A binder for this site on a HAD family hydrolase from Actinomycetes has to satisfy two kinds of chemistry at once. The helices mix small hydrophobic side chains and a tyrosine with long, positively charged arginines and a lysine, while a nearby loop is crowded with negatively charged aspartates. Covering nonpolar surface is generally favorable, but burying a charge without a partner is costly.

The target sequence: MRRALLVDVGGVLLLPNAELLTPVIARHGGVDTPEKFLRVHFAAYNAAFPSRGEPRDYYELLPRYAGVPEQRWRTCAEEYLAISRTRNMWHAPDPASRQALAAATEAGLRVAVVSQADGRIAQMLLDARMCQEGDGPGVPVDAVLDSAIVGFDKPDPRLFRAALERVGVDAAHAVHVGDTVPADVRGAQAAGIRAVHYDPYDDCDDPGDHEHVHRLREVLALVPR

The starting binder, a nanobody of 122 residues: QVQLVESGGALVQPGGSLRLSCAASGFTYKISTDRWYRQAPGKEREWVAGINSITGSTSYEDSVEGRFTISRDDARNTVYLQMNSLKPEDTAVYYCTKKVLNVEEGETYDYWGQGTQVTVSS

This is the structural model for those sequences.
């Protein structure tokens, strides 16, 4: 019986670039190490995307969570968003998540990447040496789905069902892991797929609503047999 | 010294109301996630409600949504749980918790109160 792992990109495989973002945050009086930055990223992101209710603007919350003084919040955000127009500030490969993908492949799981994106996610993953369909510089995976190419956005279950079709696995034998409850968890659930929230620091607002992992590798034990 | 102290637990009849309070002292940080948990005899501790200190966003376990309301009073550094339409199934020790992000250290600390007993009995 084939088994599958479906994996989100943003906030799981590709993280905000702490090496590039930390200097901007620190100039405005916030956190001053990449480790501290990543800690606050997950807190701010989970606050922006609660399990229920309306999303908030992550880019406006980030300076607050990072300890930037209130009078500098807007100026700080304007700076890293301005830099983002000419540099990729938000998509740095996570080595631990790359290792987890490799472990999934070695365990014989079919692997599909399922991304809410603009049509460029496959190239971005390849450039980051994270993963690609088939042989290449990253982990070989079985499918990379980009919502703009497939034609359905998260949480539409049709995007997740398209991933299952691409890897030839029934929903009952798959797990989807992502960092965004209203998109990943709800979308996978709507497709009948076991959903897991990637939540490294327990920042989720509703810890009883769905399953969580702290590290991506932990999800391998959750894939049904 | 960092402390969380719950109060307001009592014996009430079904259909009654209580307000639990969680007074925090010794805290200098403003970024936290505040939660209520409960533990009934012979059962595992379960999450009840939460509130984010920055966004004010609230969340509730399904069986209490519409009956319980979590709120904060920043001036008093206190979190409340207003419990209405109480049922025997709500009988438990209620704990408040504060998950504090210490930005200067990049560390998260979890604090728990001692608990306050709520008993719903006819």
């Amino acid at each position: 019986m084939r088994r599958a792992l479906l994996v989100d990109v943003g906030g799981v495989l590709l993280l905000p670039n702490a090496e590039l973002l930390t200097p901007v945050i620190a100039r405005h009086g916030g956190v001053d190490t990449p480790e501290k930055f990543l800690r606050v990223h997950f807190a701010a992101y989970n606050a922006a995307f609660p399990s229920r209710g309306e999303p908030r603007d992550y880019y406006e919350l980030l300076p607050r969570y990072a300890g930037v003084p209130e009078q500098r919040w807007r100026t700080c955000a304007e700076e890293y968003l301005a830099i983002s127009r000419t540099r990729n500030m938000w998509h740095a490969p996570d080595p631990a998540s790359r290792q987890a993908l490799a472990a999934a492949t070695e365990a014989g799981l079919r692997v599909a990447v399922v991304s809410q994106a603009d049509g460029r996610i496959a190239q971005m993953l390849l450039d980051a040496r994270m993963c690609q369909e088939g042989d290449g510089p990253g982990v070989p995976v079985d499918a990379v789905l980009d919502s703009a190419i497939v034609g359905f956005d998260k949480p539409d279950p049709r995007l997740f069902r398209a991933a299952l079709e691409r890897v030839g696995v029934d929903a009952a034998h798959a797990v989807h892991v992502g960092d965004t409850v209203p998109a990943d968890v709800r979308g996978a659930q709507a497709a009948g797929i076991r959903a897991v929230h990637y939540d490294p620091y327990d920042d989720c607002d509703d810890p009883g609503d769905h399953e969580h992992v702290h590290r991506l590798r932990e999800v391998l034990a959750l894939v049904p047999r | 010294q960092v402390q969380l102290v719950e109060s307001g637990g009592a014996l009430v009849q079904p259909g009654g109301s209580l307000r639990l309070s969680c007074a925090a002292s010794g805290f200098t940080y403003k970024i936290s996630t505040d939660r209520w948990y409960r533990q009934a005899p012979g059962k595992e501790r379960e999450w009840v409600a939460g509130i984010n200190s920055i966004t004010g966003s609230t969340s509730y376990e399904d069986s209490v949504e519409g009956r319980f309301t979590i709120s904060r009073d920043d001036a008093r550094n206190t979190v409340y749980l207003q419990m209405n339409s109480l049922k025997p199934e709500d009988t438990a020790v209620y704990y408040c918790t504060k998950k504090v992000l210490n930005v200067e250290e990049g560390e998260t600390y979890d604090y728990w109160g001692q608990g306050t007993q709520v008993t719903v009995s006819s």

Every structure and binding outcome described here came from computation, and none was measured. Residues are numbered sequentially along each chain, not by an antibody scheme. Changes always refer to the binder, and each variant was built on the best design so far and compared with it.

With R35→N/T108→F introduced, the predicted affinity for the target fell sharply. In the starting design, R35 in CDR1 had hydrogen-bonded to the backbone of target C204 and rested against P207, while T108 in CDR3 had hydrogen-bonded to target R39. The variant could not be placed reliably on the target. Asparagine lacks arginine's reach and charge, and phenylalanine has no hydroxyl, so either change could have removed a polar anchor.

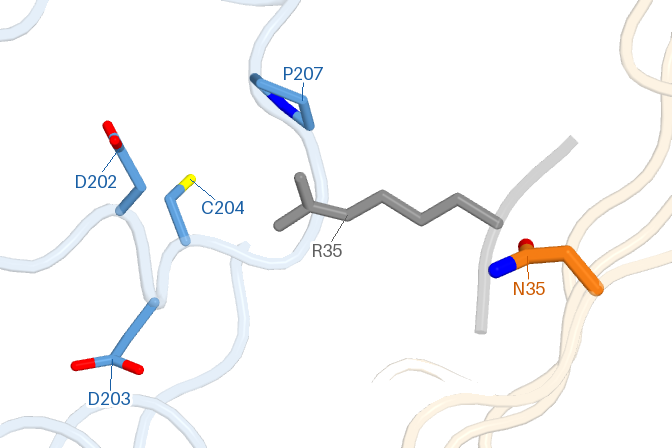
Close-up of R35→N, with the old side chain in gray, the new one in orange, and target D202, D203, C204 and P207 in blue. Only one of the repeated predictions is pictured each time, with dashes for its possible hydrogen bonds; the text follows the consensus of the predictions, so the two can differ.

The I31→T/L101→F variant's predicted affinity seemed about the same as that of the starting design. In CDR3, L101 had touched target R39, and the larger phenylalanine reached K36 and V40 as well. In CDR1, however, threonine gave up the contact that I31 had made with target Y65. Elsewhere, binder V103 gained a contact with target V31, and binder I54 lost one with target R64. Gains and losses may have cancelled, and the starting design was kept.

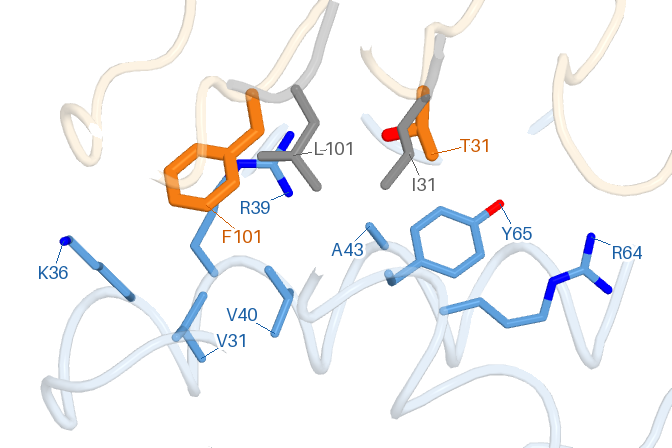
L101→F and I31→T, shown with target residues including K36, R39, V40 and Y65.

In the modelled complex, T33→I/V103→I/E107→K strongly enhanced affinity. T33 in CDR1 had made no lasting contact, whereas isoleucine lay against target D203. In CDR3, V103 had rested on target A66, and I103 only grazed that area. Binder R35 gained a salt bridge with target D202, and the backbone of binder I54 a hydrogen bond to target R64. Position 107 had no stable partner before or after, although replacing an acid with a base may have suited the aspartate-rich site. No single change could be credited, and all three were carried forward.

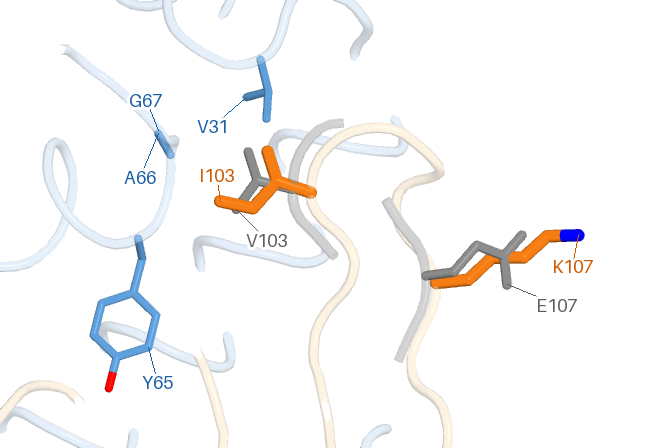
V103→I and E107→K, shown with target V31, Y65, A66 and G67.

When I54→L/I103→M was made, binding was predicted to be poorer. Leucine at position 54 in CDR2 still lay against target R64 and Y65, but the backbone hydrogen bond to R64 disappeared, as did the contact between binder T55 and target L61. M103 settled against target G67. Isoleucine branches close to the backbone and may have held CDR2 in a better shape, though the methionine could also have contributed. Neither change was kept.

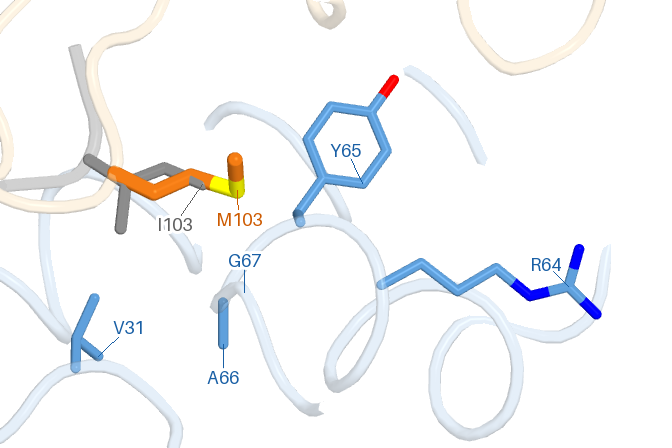
I103→M, shown with target V31, R64, Y65, A66 and G67.

As a result of N52→I/I54→G/G106→L, much predicted affinity was lost. Binder N52 had hydrogen-bonded to target Y65, I54 had covered target R64 and Y65, and G106 in CDR3 had only brushed target K36. No dependable model of the new complex emerged. Removing both a polar group and a hydrophobic side chain from CDR2 plausibly loosened its hold on the helix, but the effect of L106 could not be separated from this.

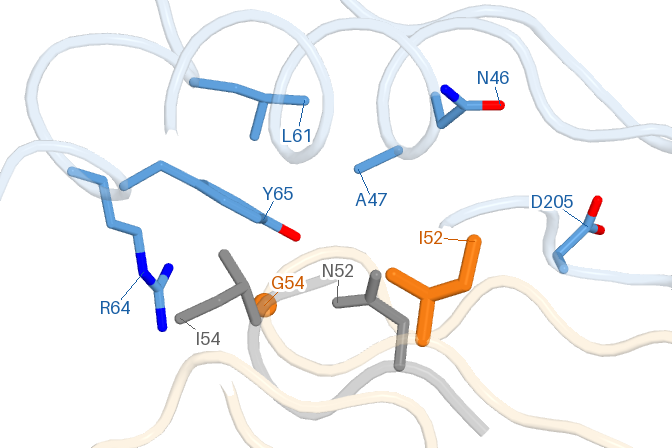
N52→I and I54→G, shown with target residues including L61, R64 and Y65.

T55→P/L101→I was likely beneficial for binding, as computed against the best design so far. Both new residues kept the old partners: target R56 and L61 for P55 in CDR2, and target R39 for I101. The differences appeared around them. The backbone hydrogen bond of binder I54 moved from target R64 to Y65, and binder N52 lost its own bond to that tyrosine. Binder K99 regained a hydrogen bond to the backbone of target Y201, and binder I103 settled onto target V31. Proline and isoleucine both restrict the backbone, so they may have helped by positioning their neighbors. Both were carried forward.

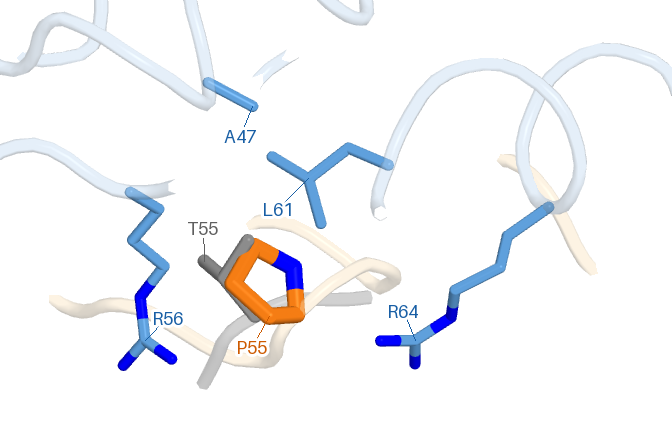
T55→P, shown with target A47, R56, L61 and R64.

With Y29→W/E104→R/E105→R introduced, computed affinity dropped steeply. Y29 in CDR1 had no regular partner, but the backbone of binder E104 had hydrogen-bonded to target K36, and binder E105 had lain at the edge of the same lysine. The variant's position on the target was uncertain. Turning two acids into arginines beside a positive charge suggests repulsion, although the bulky tryptophan could not be excluded as a cause.

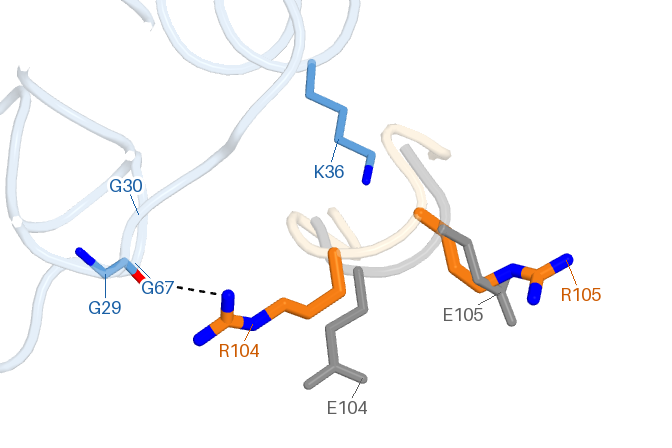
E104→R and E105→R, shown with target G29, G30, K36 and G67.

The I33→R/I101→L/I103→V variant's predicted affinity appeared far lower than that of the best design so far. R33 kept the contact with target D203 and added a hydrogen bond to its backbone, and L101 still met target R39. The shorter V103, however, only skimmed target V31, and binder K99 lost its bond to target Y201. A new hydrogen bond in one loop apparently did not compensate for a looser fit in another.

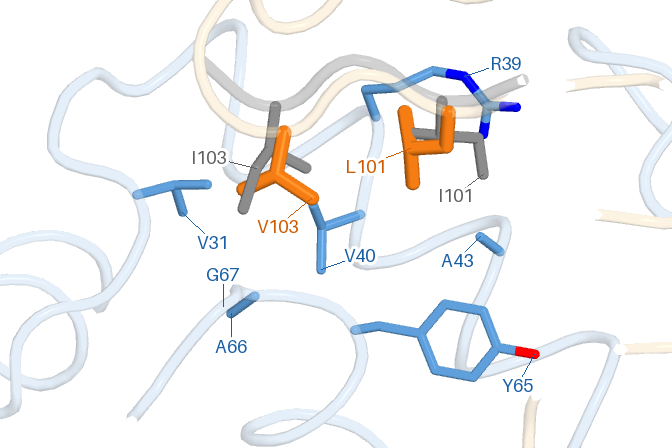
I103→V and I101→L, shown with target residues including V31, R39, V40 and Y65.

For the modelled complex, I33→T/P55→V was strongly affinity-reducing. Threonine no longer held against target D203, while valine still touched target R56 and L61. The CDR2 hydrogen bonds reverted to their earlier arrangement, and binder K99 and I103 lost their respective hold on target Y201 and V31. This fitted the idea that proline organized its surroundings, but the loss of I33 may have mattered as much.

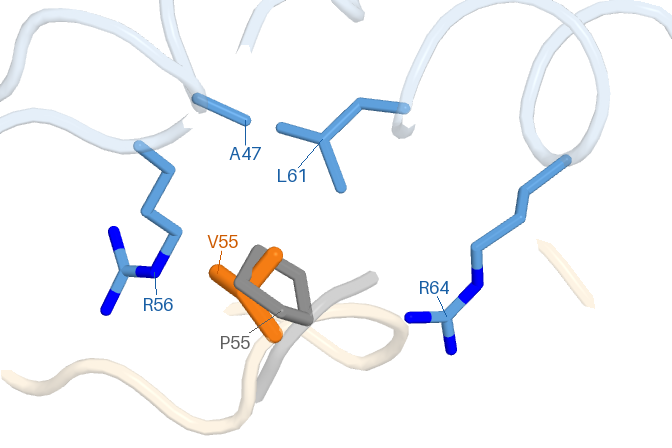
P55→V, shown with target A47, R56, L61 and R64.

When I101→L/I103→V was made alone, binding was expected to be much poorer. Again L101 stayed on target R39, V103 made only glancing contacts, and binder K99 lost its bond to the backbone of target Y201. These two conservative changes were thus enough for a large predicted loss without R33, whose own effect remained unknown. Small differences in branching and length seemed to matter greatly in this part of CDR3.

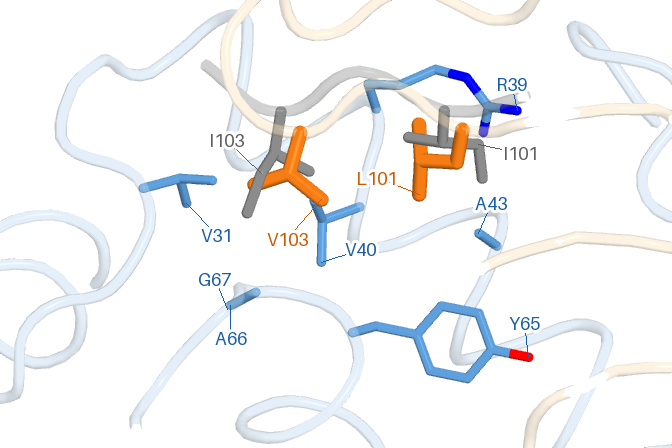
I103→V and I101→L, shown with target residues including V31, R39, A43 and A66.

As a result of Y29→F/I101→L/G106→L, predicted affinity was lost. Position 29 stayed out of steady contact, and L101 remained on target R39. Where glycine had only brushed target K36, L106 lay across target E35, K36 and R39. Binder I103 gained contacts with target K36 and V40, and the backbone of binder Y60 bonded to target R52, while binder E104 lost its backbone bond to target K36. The contacts, mostly gains, did not readily explain the decline, and the variant was set aside.

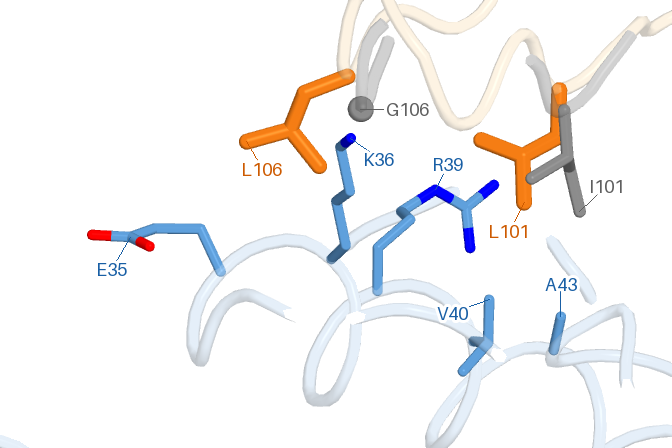
G106→L and I101→L, shown with target E35, K36, R39, V40 and A43.

N52→D/S57→K was predicted to be highly detrimental to binding. Both CDR2 residues had been marginal contacts, N52 near target A47 and Y65, and S57 near target R56. The variant found no convincing placement. Lysine may have been repelled by the arginine, and aspartate may have been costly to shield from water, so light contact need not mean that a position tolerates charge.

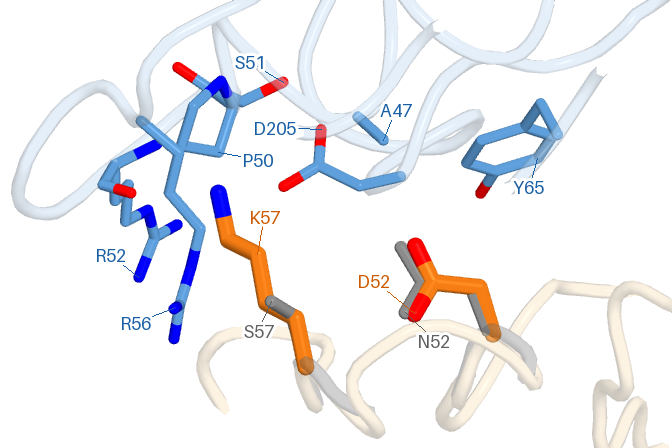
S57→K and N52→D, with the variant laid onto the earlier design's pose beside target residues including A47, R52, R56 and Y65.

With R35→I/I54→Q/P55→T introduced, modelled affinity fell a long way. R35 had formed a salt bridge with target D202, bonded to the backbones of D202 and C204, and rested on P207, whereas isoleucine merely grazed target D205. Q54 still touched target Y65 but lost the backbone bond to it and the contact with R64. T55 kept proline's partners. The binder shifted, and its I33, W47 and S59 all lost contacts with the acidic loop, suggesting that the arginine had helped to seat this face.

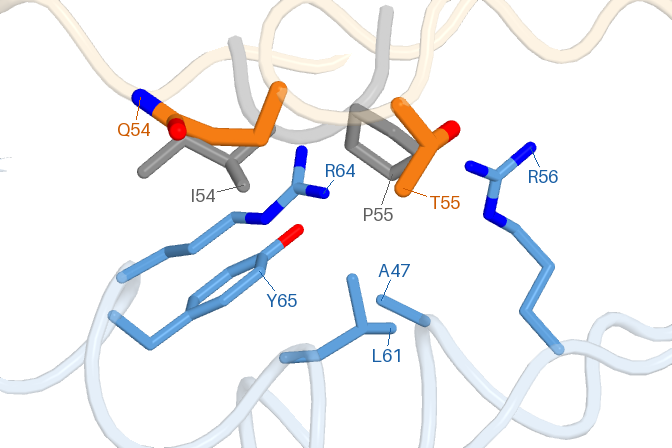
I54→Q and P55→T, shown with target A47, R56, L61, R64 and Y65.

The K99→L/I103→Y/G106→Y variant's computed affinity seemed far below that of the best design so far. K99 in CDR3 had bonded to the backbone of target Y201 and lain against D202, a polar role that leucine cannot fill. Tyrosines might also have crowded the places where I103 met target V31 and G106 approached target K36. Without a trustworthy structure for the variant, both explanations remained inferences.

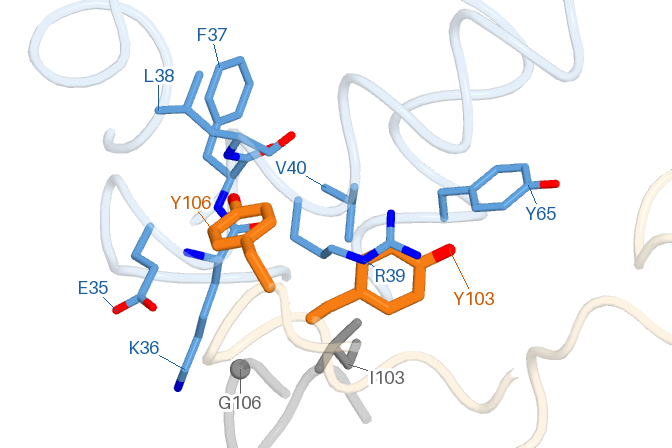
G106→Y and I103→Y, with the variant laid onto the earlier design's pose beside target residues including E35, K36, R39 and V40.

In the modelled complex, Y29→F/G106→L enhanced affinity, and both changes were carried forward. F29 made no lasting contact, while L106 again covered target E35, K36 and R39, making it the likelier contributor. Such charged residues have hydrocarbon stems on which a leucine can rest. The binder shifted: its I33 moved from target D203 to D205, and its R35 lost its bonds to target D202. In the binder's framework, Y37 gained a hydrogen bond to target D206 and W47 a contact with target R52. This variant differed from Y29→F/I101→L/G106→L only at position 101, which isolated a predicted preference for isoleucine over leucine there.

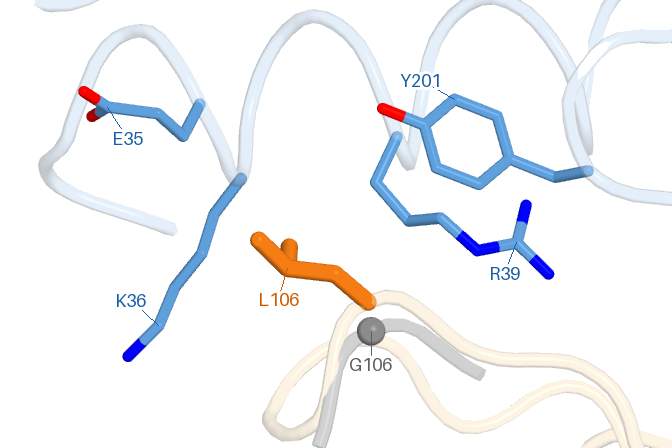
G106→L, with the old binder laid onto the new pose beside target E35, K36, R39 and Y201.

When R35→Y/P55→V/I103→F was made, binding was predicted to be much weaker. R35 had been resting on target P207, P55 on target R56 and L61, and I103, in the shifted arrangement, on target R39 and V40. The new complex was too uncertain to interpret. The aromatic rings may have fitted poorly, but the variant also gave up a positive charge near the acidic loop and the rigidity of proline.

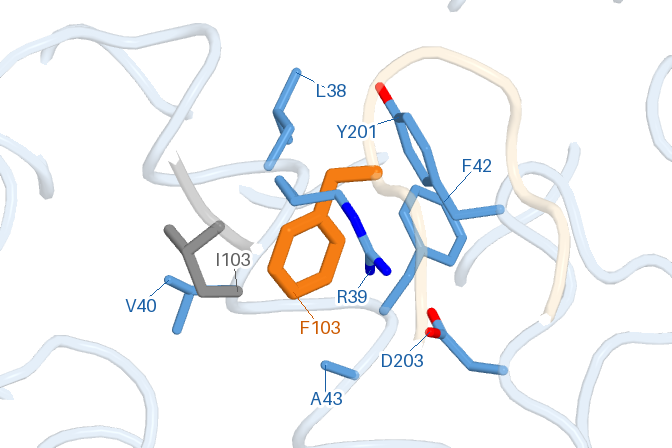
I103→F, with the variant laid onto the earlier design's pose beside target residues including R39, V40, F42 and A43.

As a result of L106→F/K107→R/D110→Y, a great deal of predicted affinity was lost. In CDR3, L106 had covered target E35, K36 and R39, the backbone of K107 had bonded to target R39, and D110 had sat near the like charge of target D202. Removing that repulsion might have looked helpful, yet no reliable binding arrangement was found. Three larger side chains may have been more than the loop could accommodate.

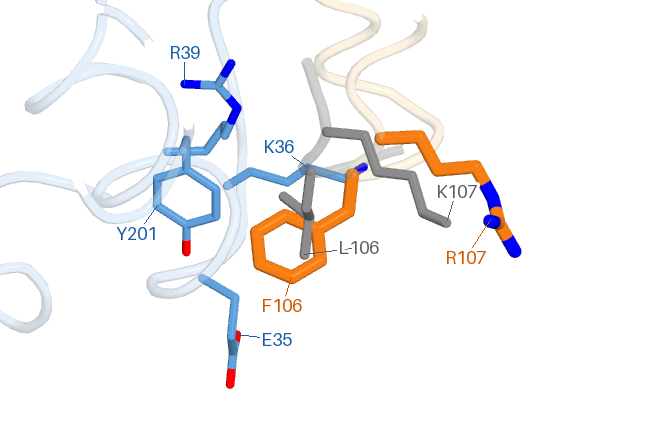
L106→F and K107→R, shown with target E35, K36, R39 and Y201.

The best design overall carried Y29→F/T33→I/T55→P/L101→I/V103→I/G106→L/E107→K. It was predicted to bind far better than the starting nanobody, and its interface was modelled with confidence.

The final sequence: QVQLVESGGALVQPGGSLRLSCAASGFTFKISIDRWYRQAPGKEREWVAGINSIPGSTSYEDSVEGRFTISRDDARNTVYLQMNSLKPEDTAVYYCTKKVINIEELKTYDYWGQGTQVTVSS

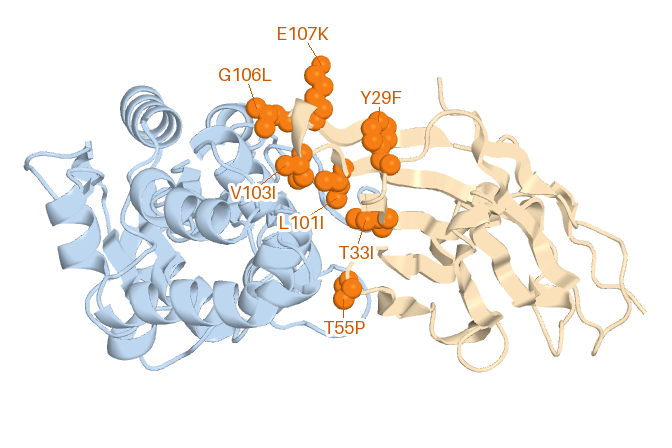
The whole final complex, with the target in pale blue, the binder in pale orange, and the side chains that differ from the start as orange spheres.

Against the target's helices, the predictions favor aliphatic side chains of a particular shape. Binder I31 and I54 cover target Y65, binder P55 meets target R56 and L61, and binder I101, I103 and L106 line the helix from target E35 to A43. The preference for isoleucine at binder position 101 has the most direct support, since the other choices were tested in combination. Polar partners complete this side, with binder E104 pairing with target K36 and binder T108 bonding to target R39.

At the acidic loop, the predictions favor keeping the binder's basic R35 and K99, with packing from its I33 and W47 and a hydrogen bond from its Y37. They disfavor variants that remove those basic residues, put arginines at binder positions 104 and 105, add charges at 52 and 57, replace I54 or P55, or crowd position 103 with an aromatic ring. Extra contacts alone did not ensure better predicted binding, which seemed to depend on close hydrophobic fit together with suitable partners for the target's charges.